# Editing a minibinder against a Chloroflexota VOC family protein

The target was a VOC family protein from a Chloroflexota bacterium.

Target sequence: MKIHGVGQISISVTDVDRAVEFYRDTLGIDFLFQVPGTNPMAFFNCAGTRLYINQPENPEHATGSSVIYFTVDSAHEAAEELKSKGVQLESEPHIIHQTENFTLWMAFFKDPDGNLMSLMSEEGDLMG

Starting binder sequence: SPEEREVLAALRRLLELAESGELEPFEVRMALQGILNYAEEKGVMSEEVRALAQRIREVIEAQ

Folding the sequences together gives this model.
Amino acid sequence: MKIHGVGQISISVTDVDRAVEFYRDTLGIDFLFQVPGTNPMAFFNCAGTRLYINQPENPEHATGSSVIYFTVDSAHEAAEELKSKGVQLESEPHIIHQTENFTLWMAFFKDPDGNLMSLMSEEGDLMG
Amino acid sequence: SPEEREVLAALRRLLELAESGELEPFEVRMALQGILNYAEEKGVMSEEVRALAQRIREVIEAQ
Repeated sequence: MKIHGVGQISISVTDVDRAVEFYRDTLGIDFLFQVPGTNPMAFFNCAGTRLYINQPENPEHATGSSVIYFTVDSAHEAAEELKSKGVQLESEPHIIHQTENFTLWMAFFKDPDGNLMSLMSEEGDLMG
Repeated sequence: SPEEREVLAALRRLLELAESGELEPFEVRMALQGILNYAEEKGVMSEEVRALAQRIREVIEAQ
């Protein structure tokens, strides 16, 4: 078996309208479509990866254990932007890994339903 | 009605995404079913709603 990549990611929420406002307007992810109704869902394109926002019928399925790490140009600038939009971070940008010429930053936040996520950036010059 | 306008707007947007290929046929079928379930629940399965739904089915079957 060879896995070629992640085809899509589903994010379970309790209120799709509220979630769309967060992912589209706060995070700036490319919004494609929203289905209205009793089992609403929304479709996003995150730089080529499909994200689905859905409201499961069983509330016990509304919280996942996986964390999405969104790649950004600068975790510091993205964290400041999120804070300016009213998002309280779970962690400020901090170093995960560092070498002489490379630094990996992460900053954690939650969506309105408490789904944990991260801003992730690599900064510096990579030397072979 | 406001519900029918919402349904028609959703169907028109879905048709655009199906025609452009931005959504895969299985995604279009899933979204279409969700919209039609809502239309049925709200009692707005008008002739126009049914016609747009049929047009969407035709587009994805041609792919």

All structures and binding outcomes described here were computed by a predictive model, not measured.

## 1. R13Q, E22D and F26L

In the starting binder, R13 on helix 1 hydrogen-bonded to the backbone of target L32 and lay against target F33. Loop residue E22 made a backbone hydrogen bond to target R50, while F26 on helix 2 grazed target Q8 and Y52.

The variant ranked worse, and the starting design remained the parent. The model could not place this binder reliably, so its contacts offered no explanation and no single edit could be blamed.

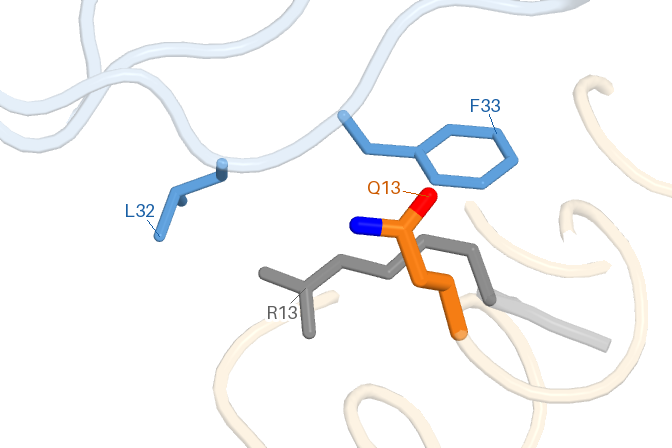
R13Q near target L32 and F33, with the old side chain in gray, the new one in orange and target residues in blue. Each close-up shows one of several predicted models, with close polar atoms joined by dashes; only those that persist from model to model count as bonds in the text.

## 2. R13L

This edit altered only R13, the binder's link to target L32 and F33.

Predicted affinity decreased, and the edit was dropped. Leucine kept the F33 contact, and binder E27 gained packing against target R50, but the hydrogen bond to L32 disappeared. A hydrocarbon side chain cannot donate that bond, which may have mattered in this particular parent.

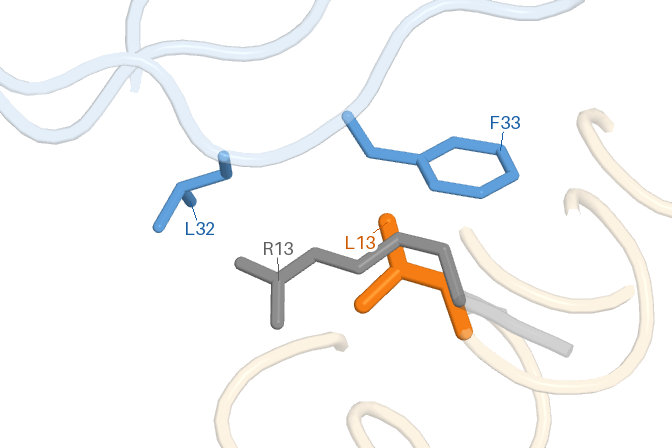
R13L beside target L32 and F33.

## 3. N37D

Binder N37, on helix 2, had no consistent contact with the target.

Predicted binding was essentially unchanged, so the parent stayed. Aspartate found no lasting partner either, and its charge was probably too far from the target to matter.

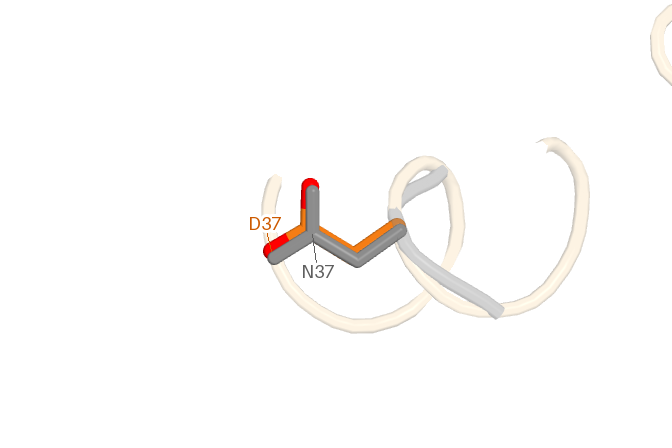
N37D, with no target residue close enough to be drawn.

## 4. E27N

On helix 2, binder E27 rested against target F43 and Y52, hydrogen-bonded to Y52 and formed a salt bridge with target R50.

Predicted affinity increased greatly, and this variant became the parent. N27 still touched F43 but now hydrogen-bonded to target Q8. In the binder's loop, E24 took over the salt bridge to R50 and L23 settled against the same arginine, while binder A31 lost contact with F43. A short, neutral amide probably suited this partly aromatic site better than a carboxylate, which is costly to strip of water, and it left R50 free to pair with the loop.

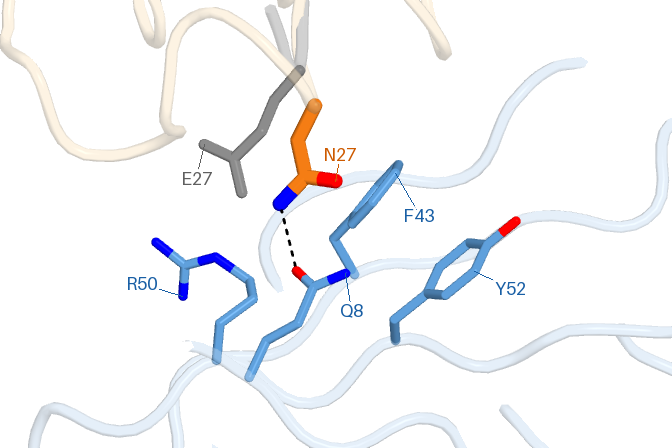
E27N among target Q8, F43, R50 and Y52.

## 5. E24Q

Binder E24 now supplied the salt bridge to target R50. Glutamine has nearly the same shape but no charge.

The modelled interaction became much weaker, and E24 was retained. Q24 merely leaned on R50. Binder E22 and L23 lost their contacts with that arginine, although N27 gained one, and E22 sat near the like-charged target D30. The salt bridge seemed to help position the whole loop.

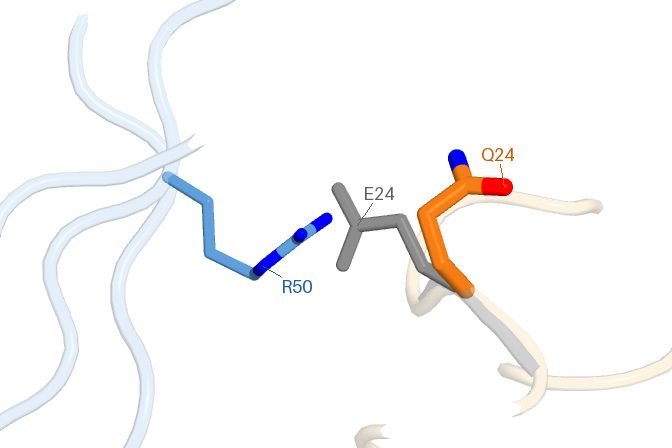
E24Q next to target R50.

## 6. R13L, F26Y and I35V

Binder R13 still bonded to the target L32 backbone and touched target F33. On helix 2, F26 skimmed target Q8, and I35 also lay against F33.

The combination outperformed the parent in silico, and all three edits were carried forward. L13 and V35 both contacted F33, Y26 remained marginal at Q8, and binder A31 regained target F43. The smaller valine may have let helix 2 sit closer, but no edit was isolated here. R13L alone had ranked worse in the starting design, so either its effect depended on context or its companions outweighed it.

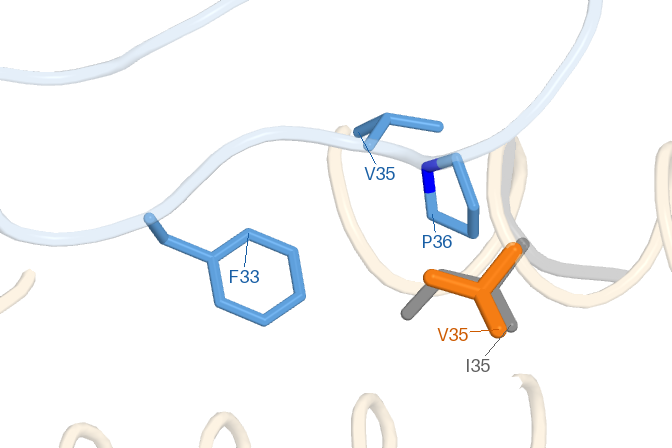
I35V with target F33, V35 and P36.

## 7. A10M, L13R and V35I

Binder A10, on helix 1, touched target F33 and P36, while binder L13 and V35 both met F33.

The variant ranked about level with the parent and was not adopted. M10 touched only P36, and R13 contacted F33 without recovering its hydrogen bond. I35 reached both F33 and target V35, but binder E6 lost target P36 and A31 lost target F43. These changes may have cancelled out, or each may have mattered little.

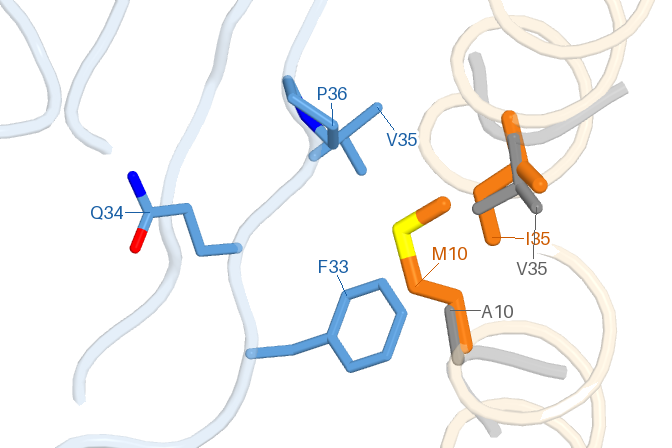
V35I and A10M near target F33, Q34, V35 and P36.

## 8. A10L

Binder A10 offered only a methyl group to target F33 and P36.

With leucine there, predicted binding was stronger, making this the new parent. L10 touched both rings, and binder E41 on helix 2 came against target T38, although the contacts of binder E6 with P36 and A31 with target F43 faded. Leucine probably covered this nonpolar patch more fully. Size alone may not have sufficed, since methionine had missed F33 in the previous variant.

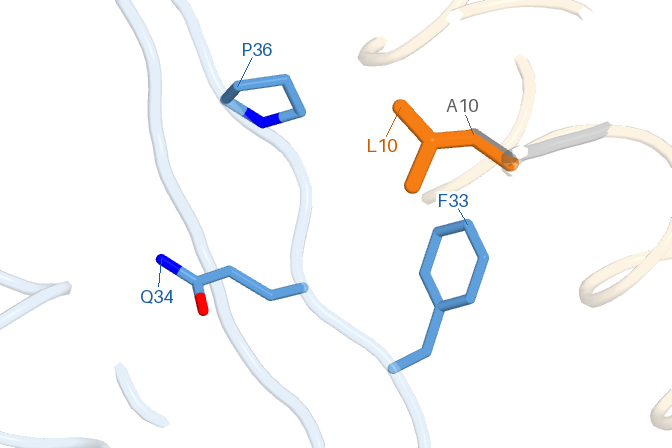
A10L beside target F33, Q34 and P36.

## 9. L17I, N27G and A31S

Binder L17, on helix 1, lay against target L32 and F33. N27 bonded to target Q8 and touched target F43, and A31 on helix 2 met F33.

Predicted affinity decreased sharply, and the edits were discarded. I17 lost L32, while G27 lost Q8 and scarcely reached F43. S31 kept F33 and binder V35 gained target V35, but binder E22 lost its bond to target R50. Any of the three could have contributed: isoleucine branches nearer the backbone, glycine tends to destabilize helices, and serine put a polar group beside an aromatic ring.

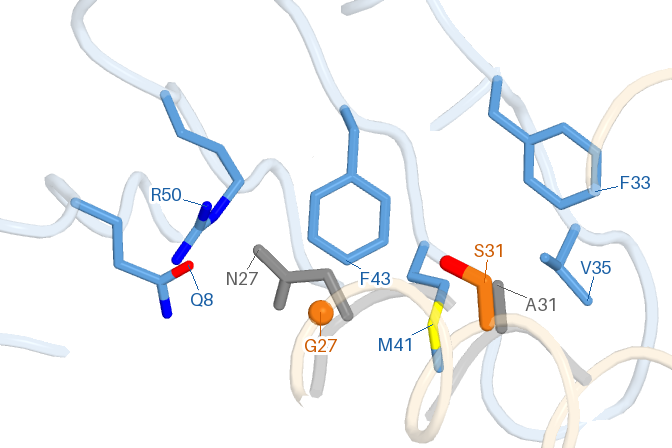
A31S and N27G with target Q8, F33, V35, M41, F43 and R50.

## 10. E6R, N27H and E41V

Binder E6, on helix 1, only brushed target P36. N27 engaged target Q8 and F43, and E41 both touched and hydrogen-bonded to target T38.

This variant ranked far worse, leaving the parent in place. R6 stayed peripheral, and H27 kept the asparagine's contacts while adding target R50. V41, which has no polar side-chain atoms, lost T38. That was the most visible loss, but the bulkier histidine or the charge reversal at position 6 could also have been responsible.

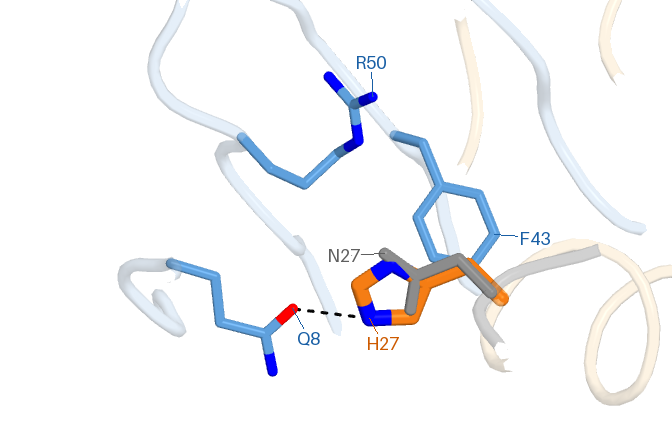
N27H among target Q8, F43 and R50.

## 11. L14F

Binder L14, on helix 1, was part of the nonpolar cluster around target F33.

Predicted binding was much weaker, so leucine stayed. F14 still touched F33, but binder L10 lost both F33 and target P36. Binder L23 switched from target F43 to F33, and binder V35 picked up target V35. The larger, rigid ring probably crowded a close-fitting cluster and displaced its neighbours.

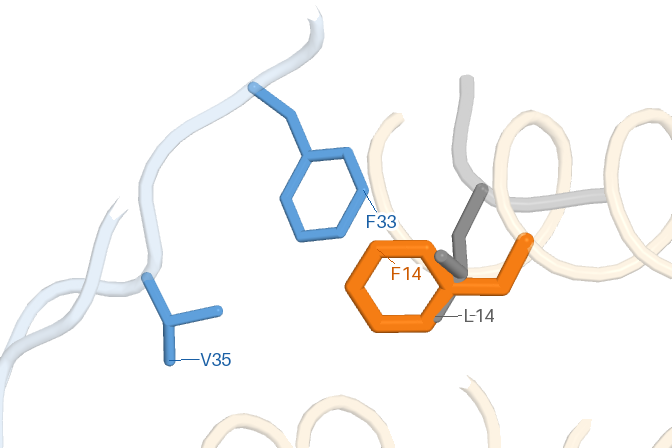
L14F near target F33 and V35.

## 12. E24K

This edit reversed the charge of binder E24, the salt-bridge partner of target R50.

The variant underperformed in silico and was set aside. K24 hardly reached R50, and binder E22 and L23 lost their hold on it. New hydrogen bonds to R50 from binder Y26 and N27 apparently did not make up for the missing ion pair. The penalty was smaller than with neutral glutamine, so charge alone did not explain its size.

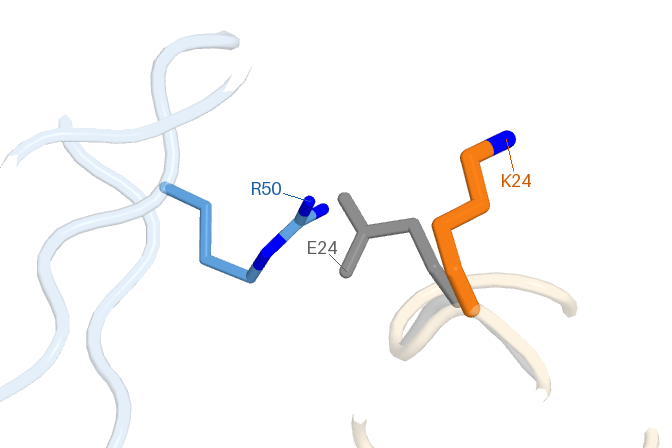
E24K next to target R50.

## 13. E41R

Binder E41 lay against target T38 and hydrogen-bonded to it.

Predicted affinity fell steeply, and glutamate was kept. R41 also hydrogen-bonded to T38 but no longer nestled against it, and binder Y38 lost contact with target G37. The longer, positive side chain may have disturbed the fit of helix 2 against this target loop, though these modest changes did not fully explain so large a drop.

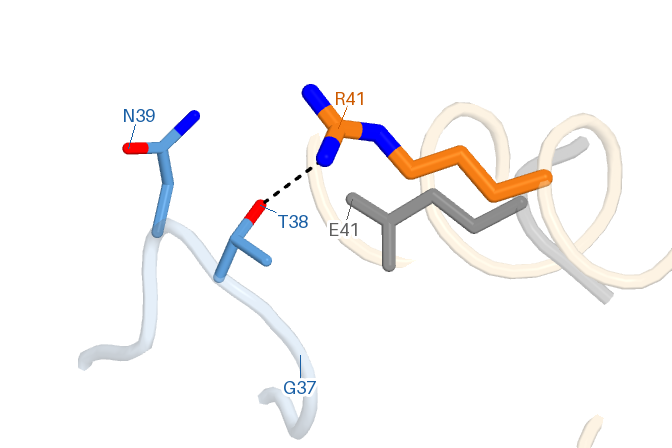
E41R beside target G37, T38 and N39.

## 14. E24M

Here binder E24, still paired with target R50, was exchanged for a flexible, nonpolar residue.

The modelled interaction got weaker, and the parent was unchanged. M24 lay along R50, binder N27 bonded to that arginine, and binder V35 reached target V35. However, E22 and L23 again lost R50, and binder M30 lost target F43. Glutamine, lysine and methionine had all broken the same loop contacts, suggesting that the carboxylate anchored them.

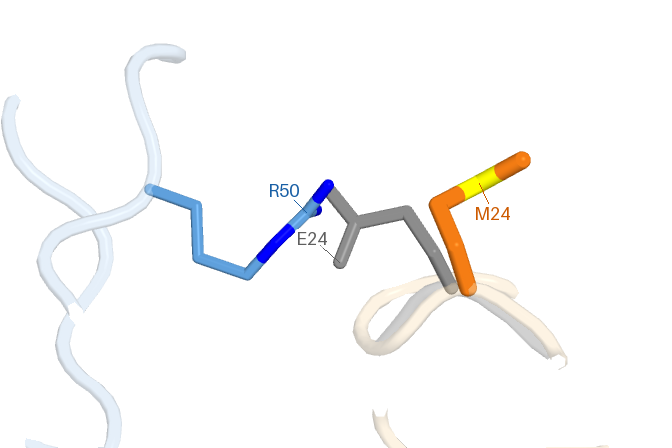
E24M next to target R50.

## 15. Y26F

Binder Y26 made only glancing contact with target Q8, and this edit removed its hydroxyl.

Predicted affinity held steady, and tyrosine stayed. F26 had no persistent target contact. The hydroxyl seemed dispensable, hinting that the gain in variant 6 owed little to F26Y.

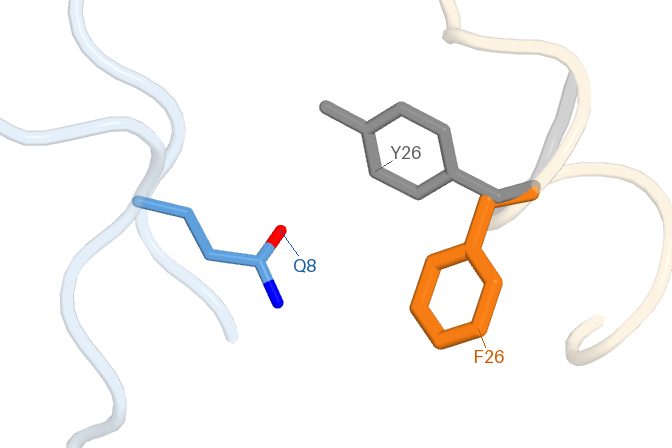
Y26F near target Q8.

## 16. Y26R

The same binder tyrosine, at the fringe of target Q8, was replaced with a long, positive side chain.

The variant ranked about the same and was not taken forward. R26 formed a hydrogen bond to Q8, but at the interface edge such a bond may simply replace one with water.

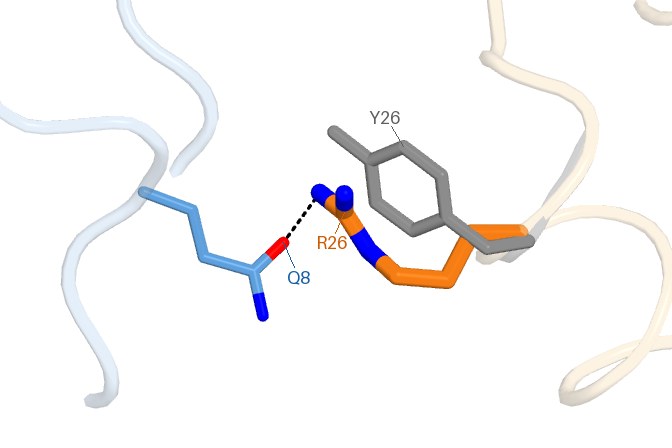
Y26R near target Q8.

## 17. L13Q

Binder L13 rested against target F33.

Predicted binding was no stronger or weaker to any clear degree, so leucine remained. Q13 preserved the F33 contact, and binder V35 gained target V35. Leucine, glutamine and arginine could all lay their carbon atoms against F33, which may explain why this position appeared tolerant in the later parents.

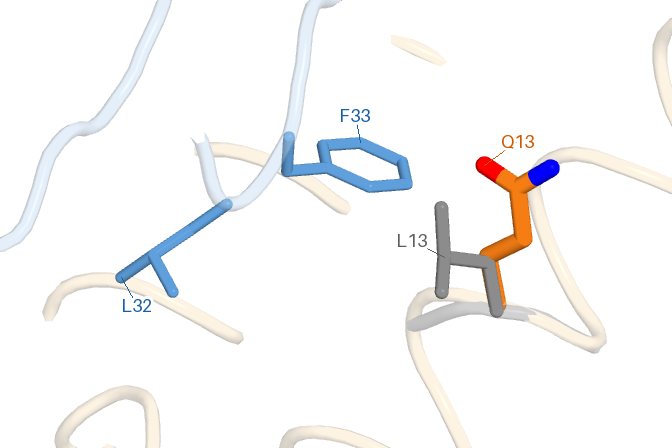
L13Q beside target L32 and F33.

## 18. L14M, M30Y and A31I

Binder L14 and A31 both touched target F33. M30, on helix 2, spread across target M41, F43 and Y52.

The variant underperformed badly in silico and was rejected. M14 had no stable target contact. Y30 kept M41 and hydrogen-bonded to Y52 but lost F43, while I31 touched both F33 and F43. Binder L23 and N27 also lost F43, with L23 moving to F33, and binder V35 shifted from F33 to target V35. Added bulk on helix 2 may have pushed neighbours out of place, though the edits could not be judged separately.

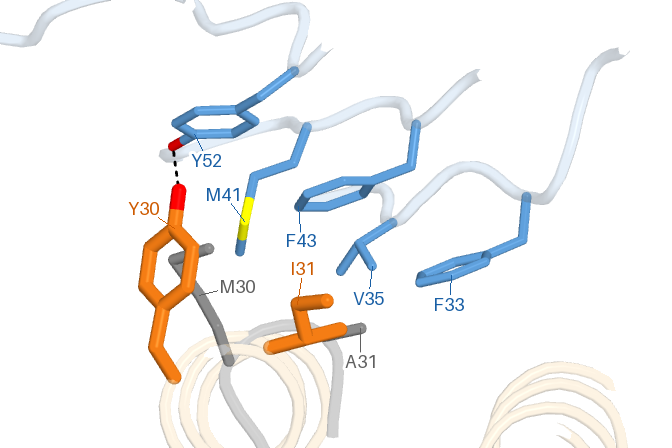
M30Y and A31I with target F33, V35, M41, F43 and Y52.

## The final design

Variant 8 was the best overall, carrying A10L, R13L, F26Y, E27N and I35V. It ranked far better than the starting design, and its interface was predicted with confidence.

Final binder sequence: SPEEREVLALLRLLLELAESGELEPYNVRMALQGVLNYAEEKGVMSEEVRALAQRIREVIEAQ

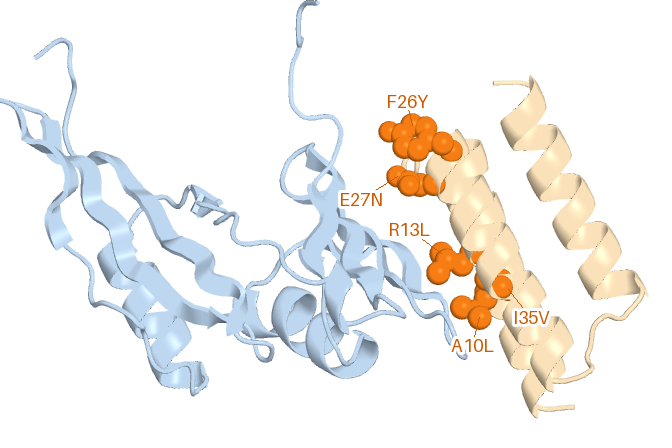
The final complex, with the target in pale blue, the binder in pale orange and side chains that differ from the start as orange spheres.

## What this target wants from a binder

The predictions favored a close-fitting nonpolar surface around target F33, built from binder L10, L13, L14, L17, A31 and V35. Leucine was preferred to alanine at position 10, where it also covered target P36, and to phenylalanine at position 14. Alongside this cluster, binder L23 touched target F43, and M30 spanned target M41, F43 and Y52.

Among polar contacts, the predictions favored a short, neutral asparagine at binder position 27, facing target Q8, and a glutamate at 24, paired with target R50 and supported by E22 and L23. At the other end of helix 2, they preferred glutamate to arginine at binder position 41, against target T38, with binder Y38 lying over target P36 and G37. Binder positions 26 and 37, and 13 in the later parents, tolerated the replacements tried.

The modelled outcomes argued against removing the negative charge at 24, placing glutamate at 27 or arginine at 41, and forcing an aromatic ring into 14. Glycine or histidine at 27 and extra bulk at 30 and 31 also warranted caution, although these appeared only alongside other edits.